Researcher: The target is an acyl carrier protein from Bacillota, with this sequence: MEIKEKIREILVNTIEGLKGKNLKYDEQLITTGYIDSYEIIQLMEVFENEFFVKIDIEKISLSNFETIDAMSTLILEMKGESHE

The starting nanobody, numbered sequentially along its chain, is: QVQLVESGGGLVQPGGSLRLSCAASGFPISFLDGYWVRQAPGKGPEWLSHMDYITGDTKYTDSVKGRFTISRDNAKNTLYLQMNSLKPDDTAVYYCVALGGRRPPIYYWGQGTQVTVSS

Backbone model:
């Protein structure tokens, strides 16, 4: 239900450099260098498992992973696609 | 898993042009630092060009600066190397290389494509 809070929990538990951080939903994560492309690969797998979605690599961009807000939008879009 | 497949190599006369393509699969090329590397017979690898995946900024080694252009088409998931004013010294196998992380760096290599510049 609180999808953004679950995303934040996943980030701080999955990404070593983010442990213990109090991430804002609009905090930039890629531009700042907080996460790299390898970590995005890890996050995609975790998100698929935790949210029961398939992330279509043809439909994503770096902006989808820049913030928790953007990741939330991506996951909701993938859930809508899965129900069709 | 990221896979890279180069194409567009061949035989070309000095002063000619050639465009190399690197088709990526398994992951978006726009999420990866892109490189072109060449290796001439009996020589070590030469890293020619780089495209930064975050900024899109490009860099070139002095030997190709002004003649070669790295570019990317995200819709086709493809990295390119436009090679102009080719010289016999450009004869080599050309590799597309992508970097998937920085902690540690993970490099993905294509199979290479032969470019031969000869009259």
């Amino acid at each position: 239900m609180e999808i953004k809070e679950k995303i934040r929990e996943i980030l701080v538990n999955t990404i070593e450099g983010l442990k213990g951080k109090n991430l804002k939903y609009d905090e930039q994560l890629i531009t700042t260098g907080y996460i790299d492309s390898y970590e995005i690969i890890q996050l995609m797998e975790v998100f698929e498992n935790e949210f029961f979605v398939k992330i279509d690599i043809e439909k994503i961009s770096l902006s989808n992973f820049e913030t928790i807000d953007a990741m939330s939008t991506l996951i909701l879009e993938m859930k809508g696609e899965s129900h069709e | 898993q990221v896979q890279l497949v180069e194409s567009g190599g061949g035989l070309v006369q000095p002063g000619g042009s050639l465009r190399l393509s690197c088709a990526a699969s398994g992951f978006p090329i726009s999420f990866l630092d892109g490189y072109w590397v060449r290796q001439a017979p009996g020589k070590g690898p030469e890293w020619l060009s780089h495209m930064d995946y975050i900024t899109g900024d490009t860099k070139y080694t002095d030997s190709v600066k002004g003649r070669f252009t790295i570019s990317r088409d995200n819709a086709k998931n493809t990295l390119y190397l436009q090679m102009n004013s080719l010289k016999p010294d450009d004869t080599a196998v050309y590799y597309c290389v992508a970097l998937g992380g920085r902690r540690p760096p993970i490099y993905y290599w294509g199979q290479g494509t032969q470019v031969t510049v000869s009259s």

Modeller: All structures and outcomes here are computed predictions, and none has been tested by experiment.

Researcher: Suppose the binder takes Gly100Ile in CDR3. What happens to binding?

Modeller: Predicted binding increases greatly. Gly100 makes backbone hydrogen bonds to target Ser37 and Tyr38, whereas isoleucine packs against target Tyr38 and Ile41. Covering this hydrophobic helix surface probably outweighs the lost bonds. This variant becomes the working design.

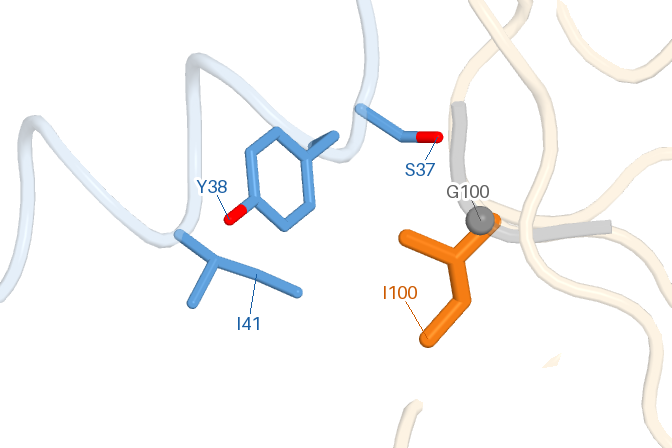
Gly100Ile beside target Ser37, Tyr38 and Ile41, with the old side chain gray, the new one orange and target residues blue. Each close-up shows one of several predicted models, with close polar atoms joined by dashes; a bond that most other predictions lack is treated as absent in the text.

Researcher: Is the variant with Gly56Leu in CDR2 and Ile100Leu predicted to be the better binder?

Modeller: Yes, predicted better, and both substitutions carry forward. Leu100 keeps target Tyr38 and Ile41 and also reaches Ser37, while binder Phe27 trades target Met44 for Ile57. Position 56 has no lasting target contact before or after. Leucine's shape may fit better at 100, but neither substitution is tested alone.

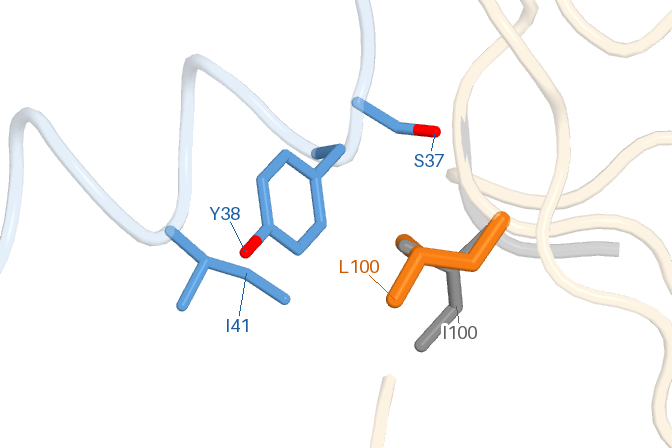
Ile100Leu beside target Ser37, Tyr38 and Ile41.

Researcher: Do Ile54Asn in CDR2 and Gly101Val in CDR3 improve recognition of the target?

Modeller: No, predicted recognition worsens sharply, and the variant cannot be placed reliably on the target. In the working design, Ile54 rests against target Ile30, and the Gly101 backbone hydrogen-bonds to target Ser37. Asparagine may weaken the hydrophobic contact, or valine may crowd the loop.

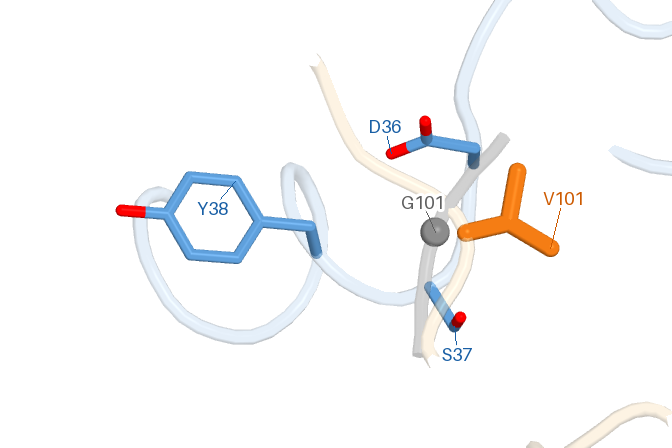
Gly101Val overlaid on the earlier pose, with target Asp36, Ser37 and Tyr38.

Researcher: Is Phe31Val in CDR1 likely to make the binder stickier?

Modeller: No, it is predicted to be much less sticky. Phe31 nestles among target Ser37, Ile40, Ile60, Ser61 and Leu62, and its backbone bonds to Ser37. No dependable pose emerges with valine, which is probably too small to fill this largely hydrophobic site.

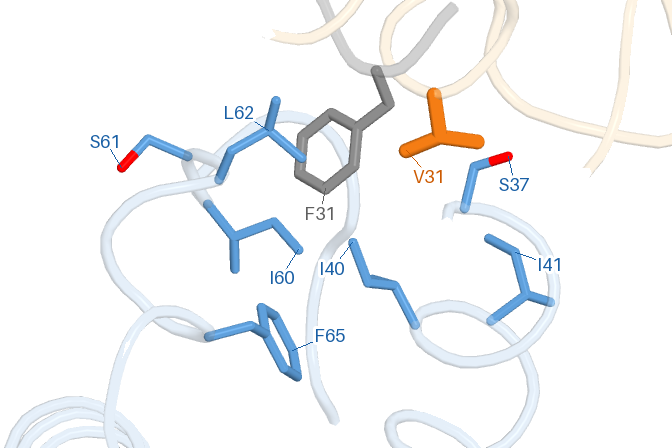
Phe31Val among target Ser37, Ile40, Ile60, Leu62 and Phe65.

Researcher: What happens to binding with Arg103His in CDR3?

Modeller: Predicted binding drops steeply. Arg103 forms a salt bridge with target Glu39, lies against Asp36 and hydrogen-bonds to the backbone of Gly33 and Tyr34. Histidine only grazes Asp36. Shorter and mostly uncharged, it seems unable to engage this acidic patch as arginine does.

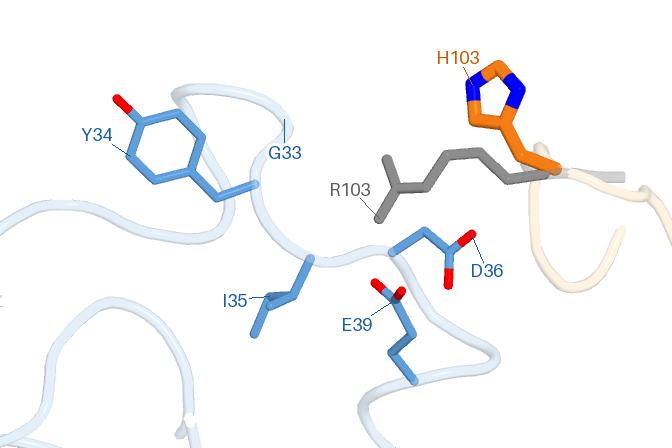
Arg103His near target Gly33, Tyr34, Asp36 and Glu39.

Researcher: Is a variant combining Phe31Tyr, Ile54Glu and, in CDR3, Ile106Asn the better binder?

Modeller: No, predicted far worse, with no trustworthy pose. The original side chains meet the target's Ile40 and Leu62 site, Ile30 and Tyr38, respectively. Each substitution brings polarity to a nonpolar contact, which plausibly hurts, though their effects cannot be separated.

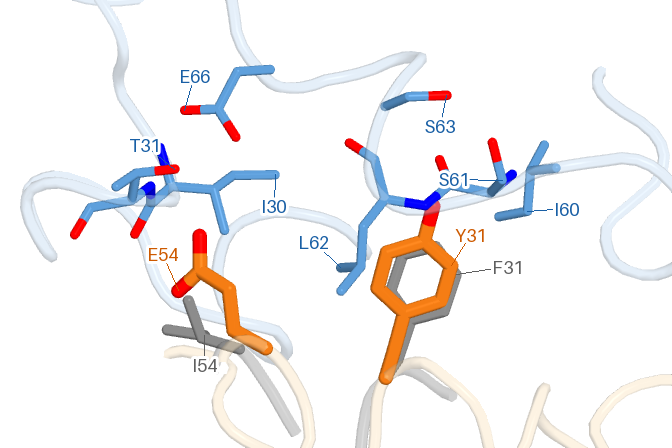
Phe31Tyr and Ile54Glu overlaid on the earlier pose, with target Ile30, Thr31, Ile60 and Leu62.

Researcher: Does Arg103Gly confer improved recognition?

Modeller: No, modelled recognition worsens. Glycine just brushes target Asp36, losing arginine's salt bridge and hydrogen bonds, while binder Pro28 gains contact with target Ile60. The setback is smaller than with histidine, a difference the contacts do not clearly explain.

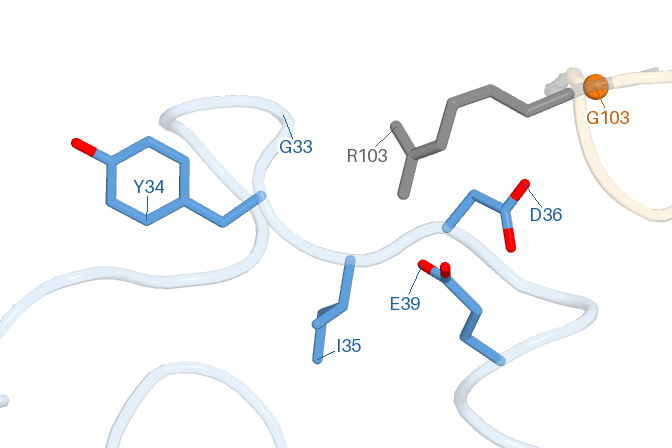
Arg103Gly near target Gly33, Tyr34, Asp36 and Glu39.

Researcher: Are Tyr53Glu and Ile54Val in CDR2, together with Gly101Thr, likely to make it stickier?

Modeller: No, it is expected to be far less sticky, and its placement is uncertain. Binder Tyr53 normally packs against target Ser37 and Leu62 and bonds to the Ser37 backbone. Glutamate replaces that ring with a negative charge near an acidic surface. The other substitutions could disturb the contacts with target Ile30 and Ser37.

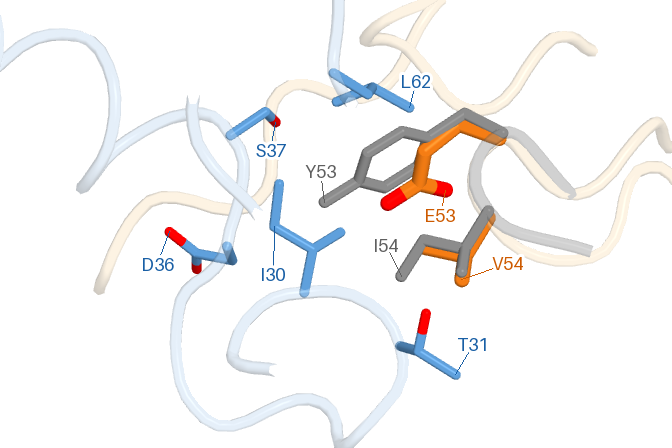
Tyr53Glu and Ile54Val overlaid on the earlier pose, with target Ile30, Ser37 and Leu62.

Researcher: If Leu100Arg goes in, what happens to binding?

Modeller: Computed binding falls sharply, leaving no convincing pose. Leucine covers target Ser37, Tyr38 and Ile41, and burying a charge there is probably costly. That fits the success of both isoleucine and leucine at this position.

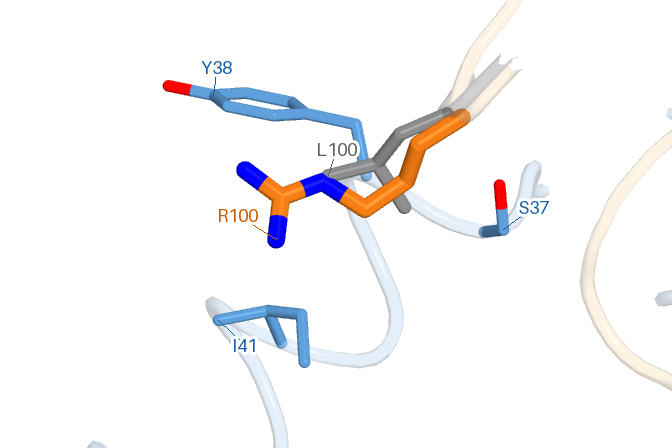
Leu100Arg beside target Ser37, Tyr38 and Ile41.

Researcher: Is the Phe31Glu variant predicted to bind better?

Modeller: No, predicted much worse, without a reliable bound arrangement. Phenylalanine's ring sits against target Ile40, Ile60 and Leu62. A carboxylate there would presumably shed water and get little in return.

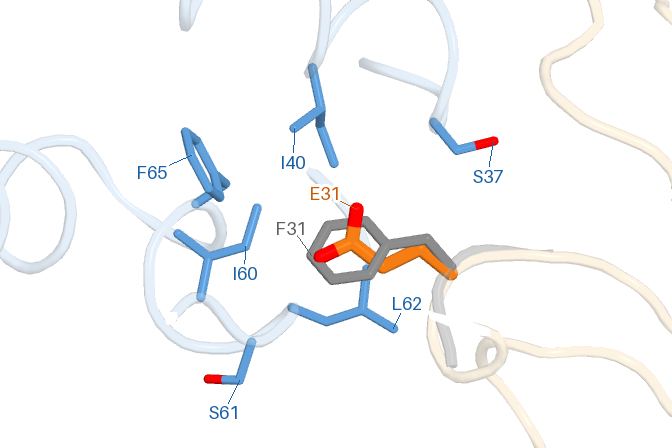
Phe31Glu overlaid on the earlier pose, with target Ile40, Ile60, Leu62 and Phe65.

Researcher: Do Phe31Lys and Arg103Tyr improve recognition?

Modeller: No, predicted recognition is far poorer, and the new contacts cannot be assigned. The pair puts a charge where the binder meets target Ile40 and Leu62 and removes the charge that pairs with target Glu39. Either mismatch could be responsible.

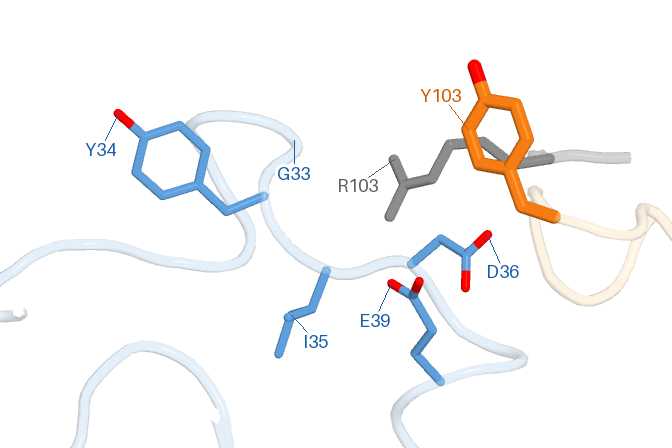
Arg103Tyr overlaid on the earlier pose, with target Tyr34, Asp36 and Glu39.

Researcher: Are Gly26Arg and Ser30Arg, both in CDR1, likely to make the binder stickier?

Modeller: No, predicted stickiness is about the same, so neither is kept. Ser30 only skims target Leu62, whereas Arg30 hydrogen-bonds to the backbone of target Ile57, Glu58 and Ile60. Position 26 loses its faint contact with target Ile57, which now meets binder Phe31 instead of Phe27. The new bonds may merely replace bonds to water.

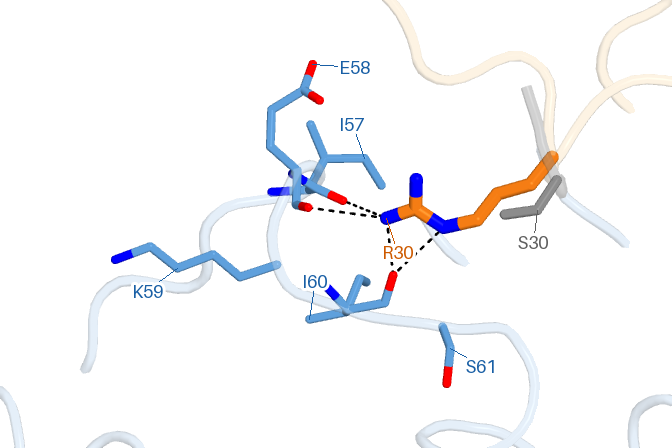
Ser30Arg beside target Ile57, Glu58 and Ile60.

Researcher: What happens to binding when Phe31His, Gly101His and Arg103Lys come together?

Modeller: Predicted binding decreases greatly, and the pose is unresolved. Histidine is more polar than the phenylalanine facing target Ile40 and Leu62, and bulkier than the glycine beside target Ser37. Lysine retains a charge for target Glu39 but lacks arginine's broad hydrogen-bonding group. Any of these could contribute.

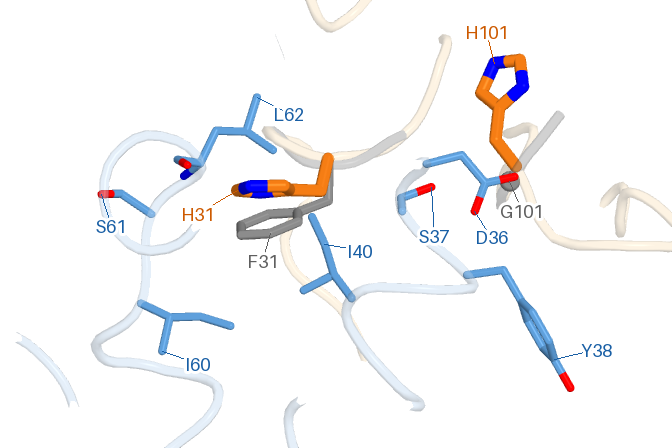
Phe31His and Gly101His overlaid on the earlier pose, with target Ser37, Tyr38, Ile40 and Leu62.

Researcher: Is the variant with Pro28Tyr in CDR1 the better binder?

Modeller: No, predicted far worse. Both side chains contact target Ile57, but losses appear elsewhere: binder Phe27, Phe31 and Arg103 stop packing against target Ile57, Ser61 and Asp36, respectively. Proline's rigid ring may hold CDR1 in a shape that seats the wider interface.

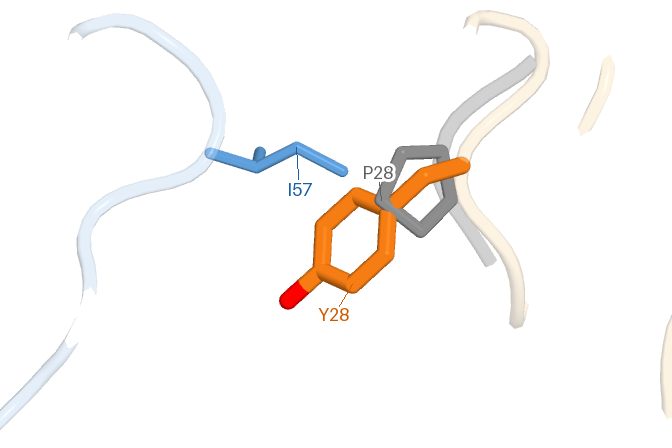
Pro28Tyr beside target Ile57, with the old binder overlaid on the new pose.

Researcher: Do Ser30Leu and Arg103Tyr confer improved recognition?

Modeller: No, modelled recognition worsens greatly. Leu30 gains packing against target Ser61 and Leu62, but Tyr103 keeps only a glancing contact with target Asp36, and binder Phe27 loses target Ile57. Losing arginine's polar bonds probably matters, since both single substitutions at 103 also hurt.

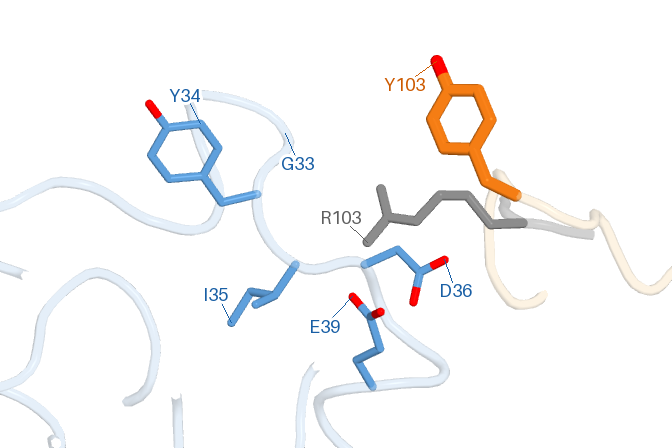
Arg103Tyr near target Gly33, Tyr34, Asp36 and Glu39.

Researcher: Would Arg103Val with Ile106Val make it stickier?

Modeller: No, it is expected to be much less sticky. Val103 makes a backbone hydrogen bond to target Asp36, but the links to target Gly33, Tyr34 and Glu39 disappear. Val106 still meets target Tyr38, now joined by binder Pro104, so position 103 is the likelier cause.

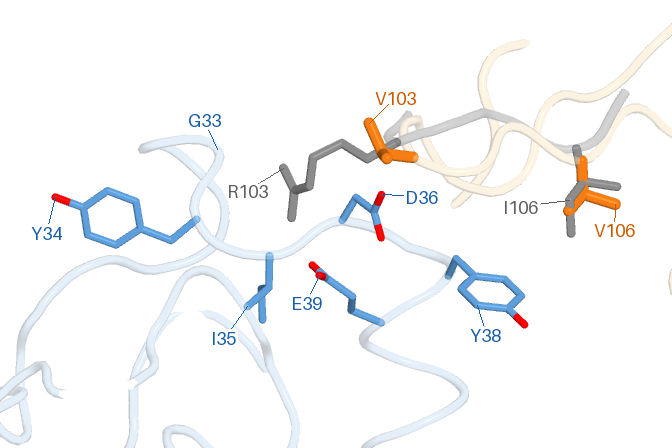
Arg103Val and Ile106Val near target Asp36, Tyr38 and Glu39.

Researcher: Suppose Phe27Leu in CDR1 is introduced with Phe31Lys and Tyr53Phe. What happens to binding?

Modeller: Predicted binding weakens severely, with no well-defined complex. Leucine shrinks the side chain covering target Ile41 and Ile57, lysine brings charge to the hydrophobic site, and phenylalanine lacks tyrosine's hydroxyl for bonding to the target Ser37 backbone. Earlier variants make position 31 a suspect, though it is not isolated here.

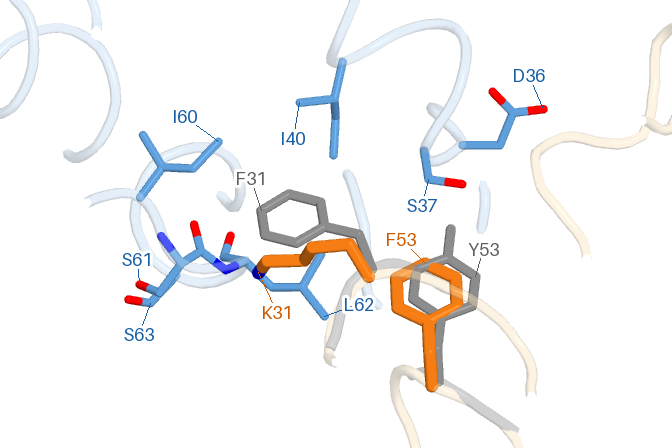
Phe31Lys and Tyr53Phe overlaid on the earlier pose, with target Ser37, Ile40, Ile60 and Leu62.

Researcher: Is the variant with Gly26Tyr and Leu32Phe in CDR1 and Leu99Ala in CDR3 predicted to bind better?

Modeller: Yes, predicted better, and it becomes the working design. Tyr26, like glycine, scarcely reaches target Ile57, and positions 32 and 99 have no persistent target contact before or after. Binder Phe27 does regain target Met44. The loops may settle differently, but the substituted residues' own contacts do not explain the gain.

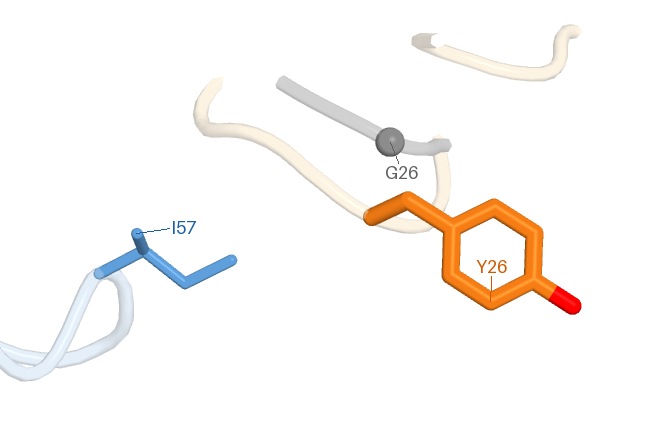
Gly26Tyr beside target Ile57.

Researcher: Do Ile54Leu, Leu56Gly and Arg103Gly improve recognition?

Modeller: No, predicted recognition is far worse. Leu54 keeps target Ile30 but loses Thr31, and position 56 still makes no stable contact. Gly103 gives up target Gly33, Asp36 and Glu39. Arg103Gly alone hurts less in the earlier working design, so the other substitutions or the changed background may add to the loss.

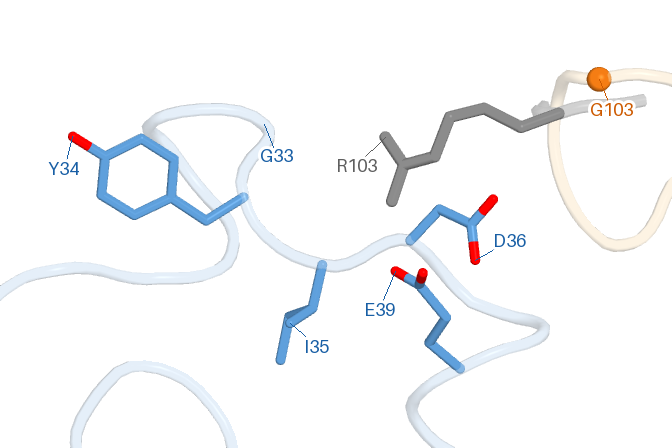
Arg103Gly near target Gly33, Asp36 and Glu39.

Researcher: Which design comes out best overall?

Modeller: The one carrying Gly26Tyr, Leu32Phe, Gly56Leu, Leu99Ala and Gly100Leu. It has a confidently modelled interface and is predicted to bind far better than the start. Its sequence is: QVQLVESGGGLVQPGGSLRLSCAASYFPISFFDGYWVRQAPGKGPEWLSHMDYITLDTKYTDSVKGRFTISRDNAKNTLYLQMNSLKPDDTAVYYCVAALGRRPPIYYWGQGTQVTVSS

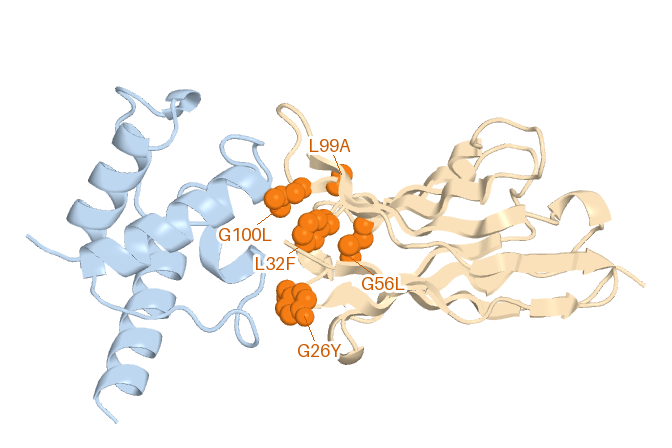
The whole final complex, with the target pale blue, the binder pale orange and side chains that differ from the start as orange spheres.

Researcher: What does this target want from a binder?

Modeller: The predictions favor hydrophobic coverage of its helices, with a well-placed positive charge alongside. On the binder, that means phenylalanine at 31 for the site around target Ile40, Ile60, Leu62 and Phe65, and leucine or isoleucine at 100 for target Tyr38 and Ile41. Arginine at 103 reaches target Glu39, Asp36 and the neighboring loop backbone.

In support, binder Phe27 covers target Ile41, Met44 and Ile57, while binder Tyr53, Ile54 and Ile106 meet target Leu62, Ile30 and Tyr38, respectively. The backbones of binder Gly101 and Arg102 bond to target Ser37 and Asp36. None of these supporting positions is varied alone, so their preferences are less certain.

The predictions disfavor charge at binder position 31 or 100, a small side chain at 31, tyrosine in place of Pro28, and giving up Arg103. They also suggest that extra contacts at the edge, as at position 30, need not improve binding or make up for a lost anchor.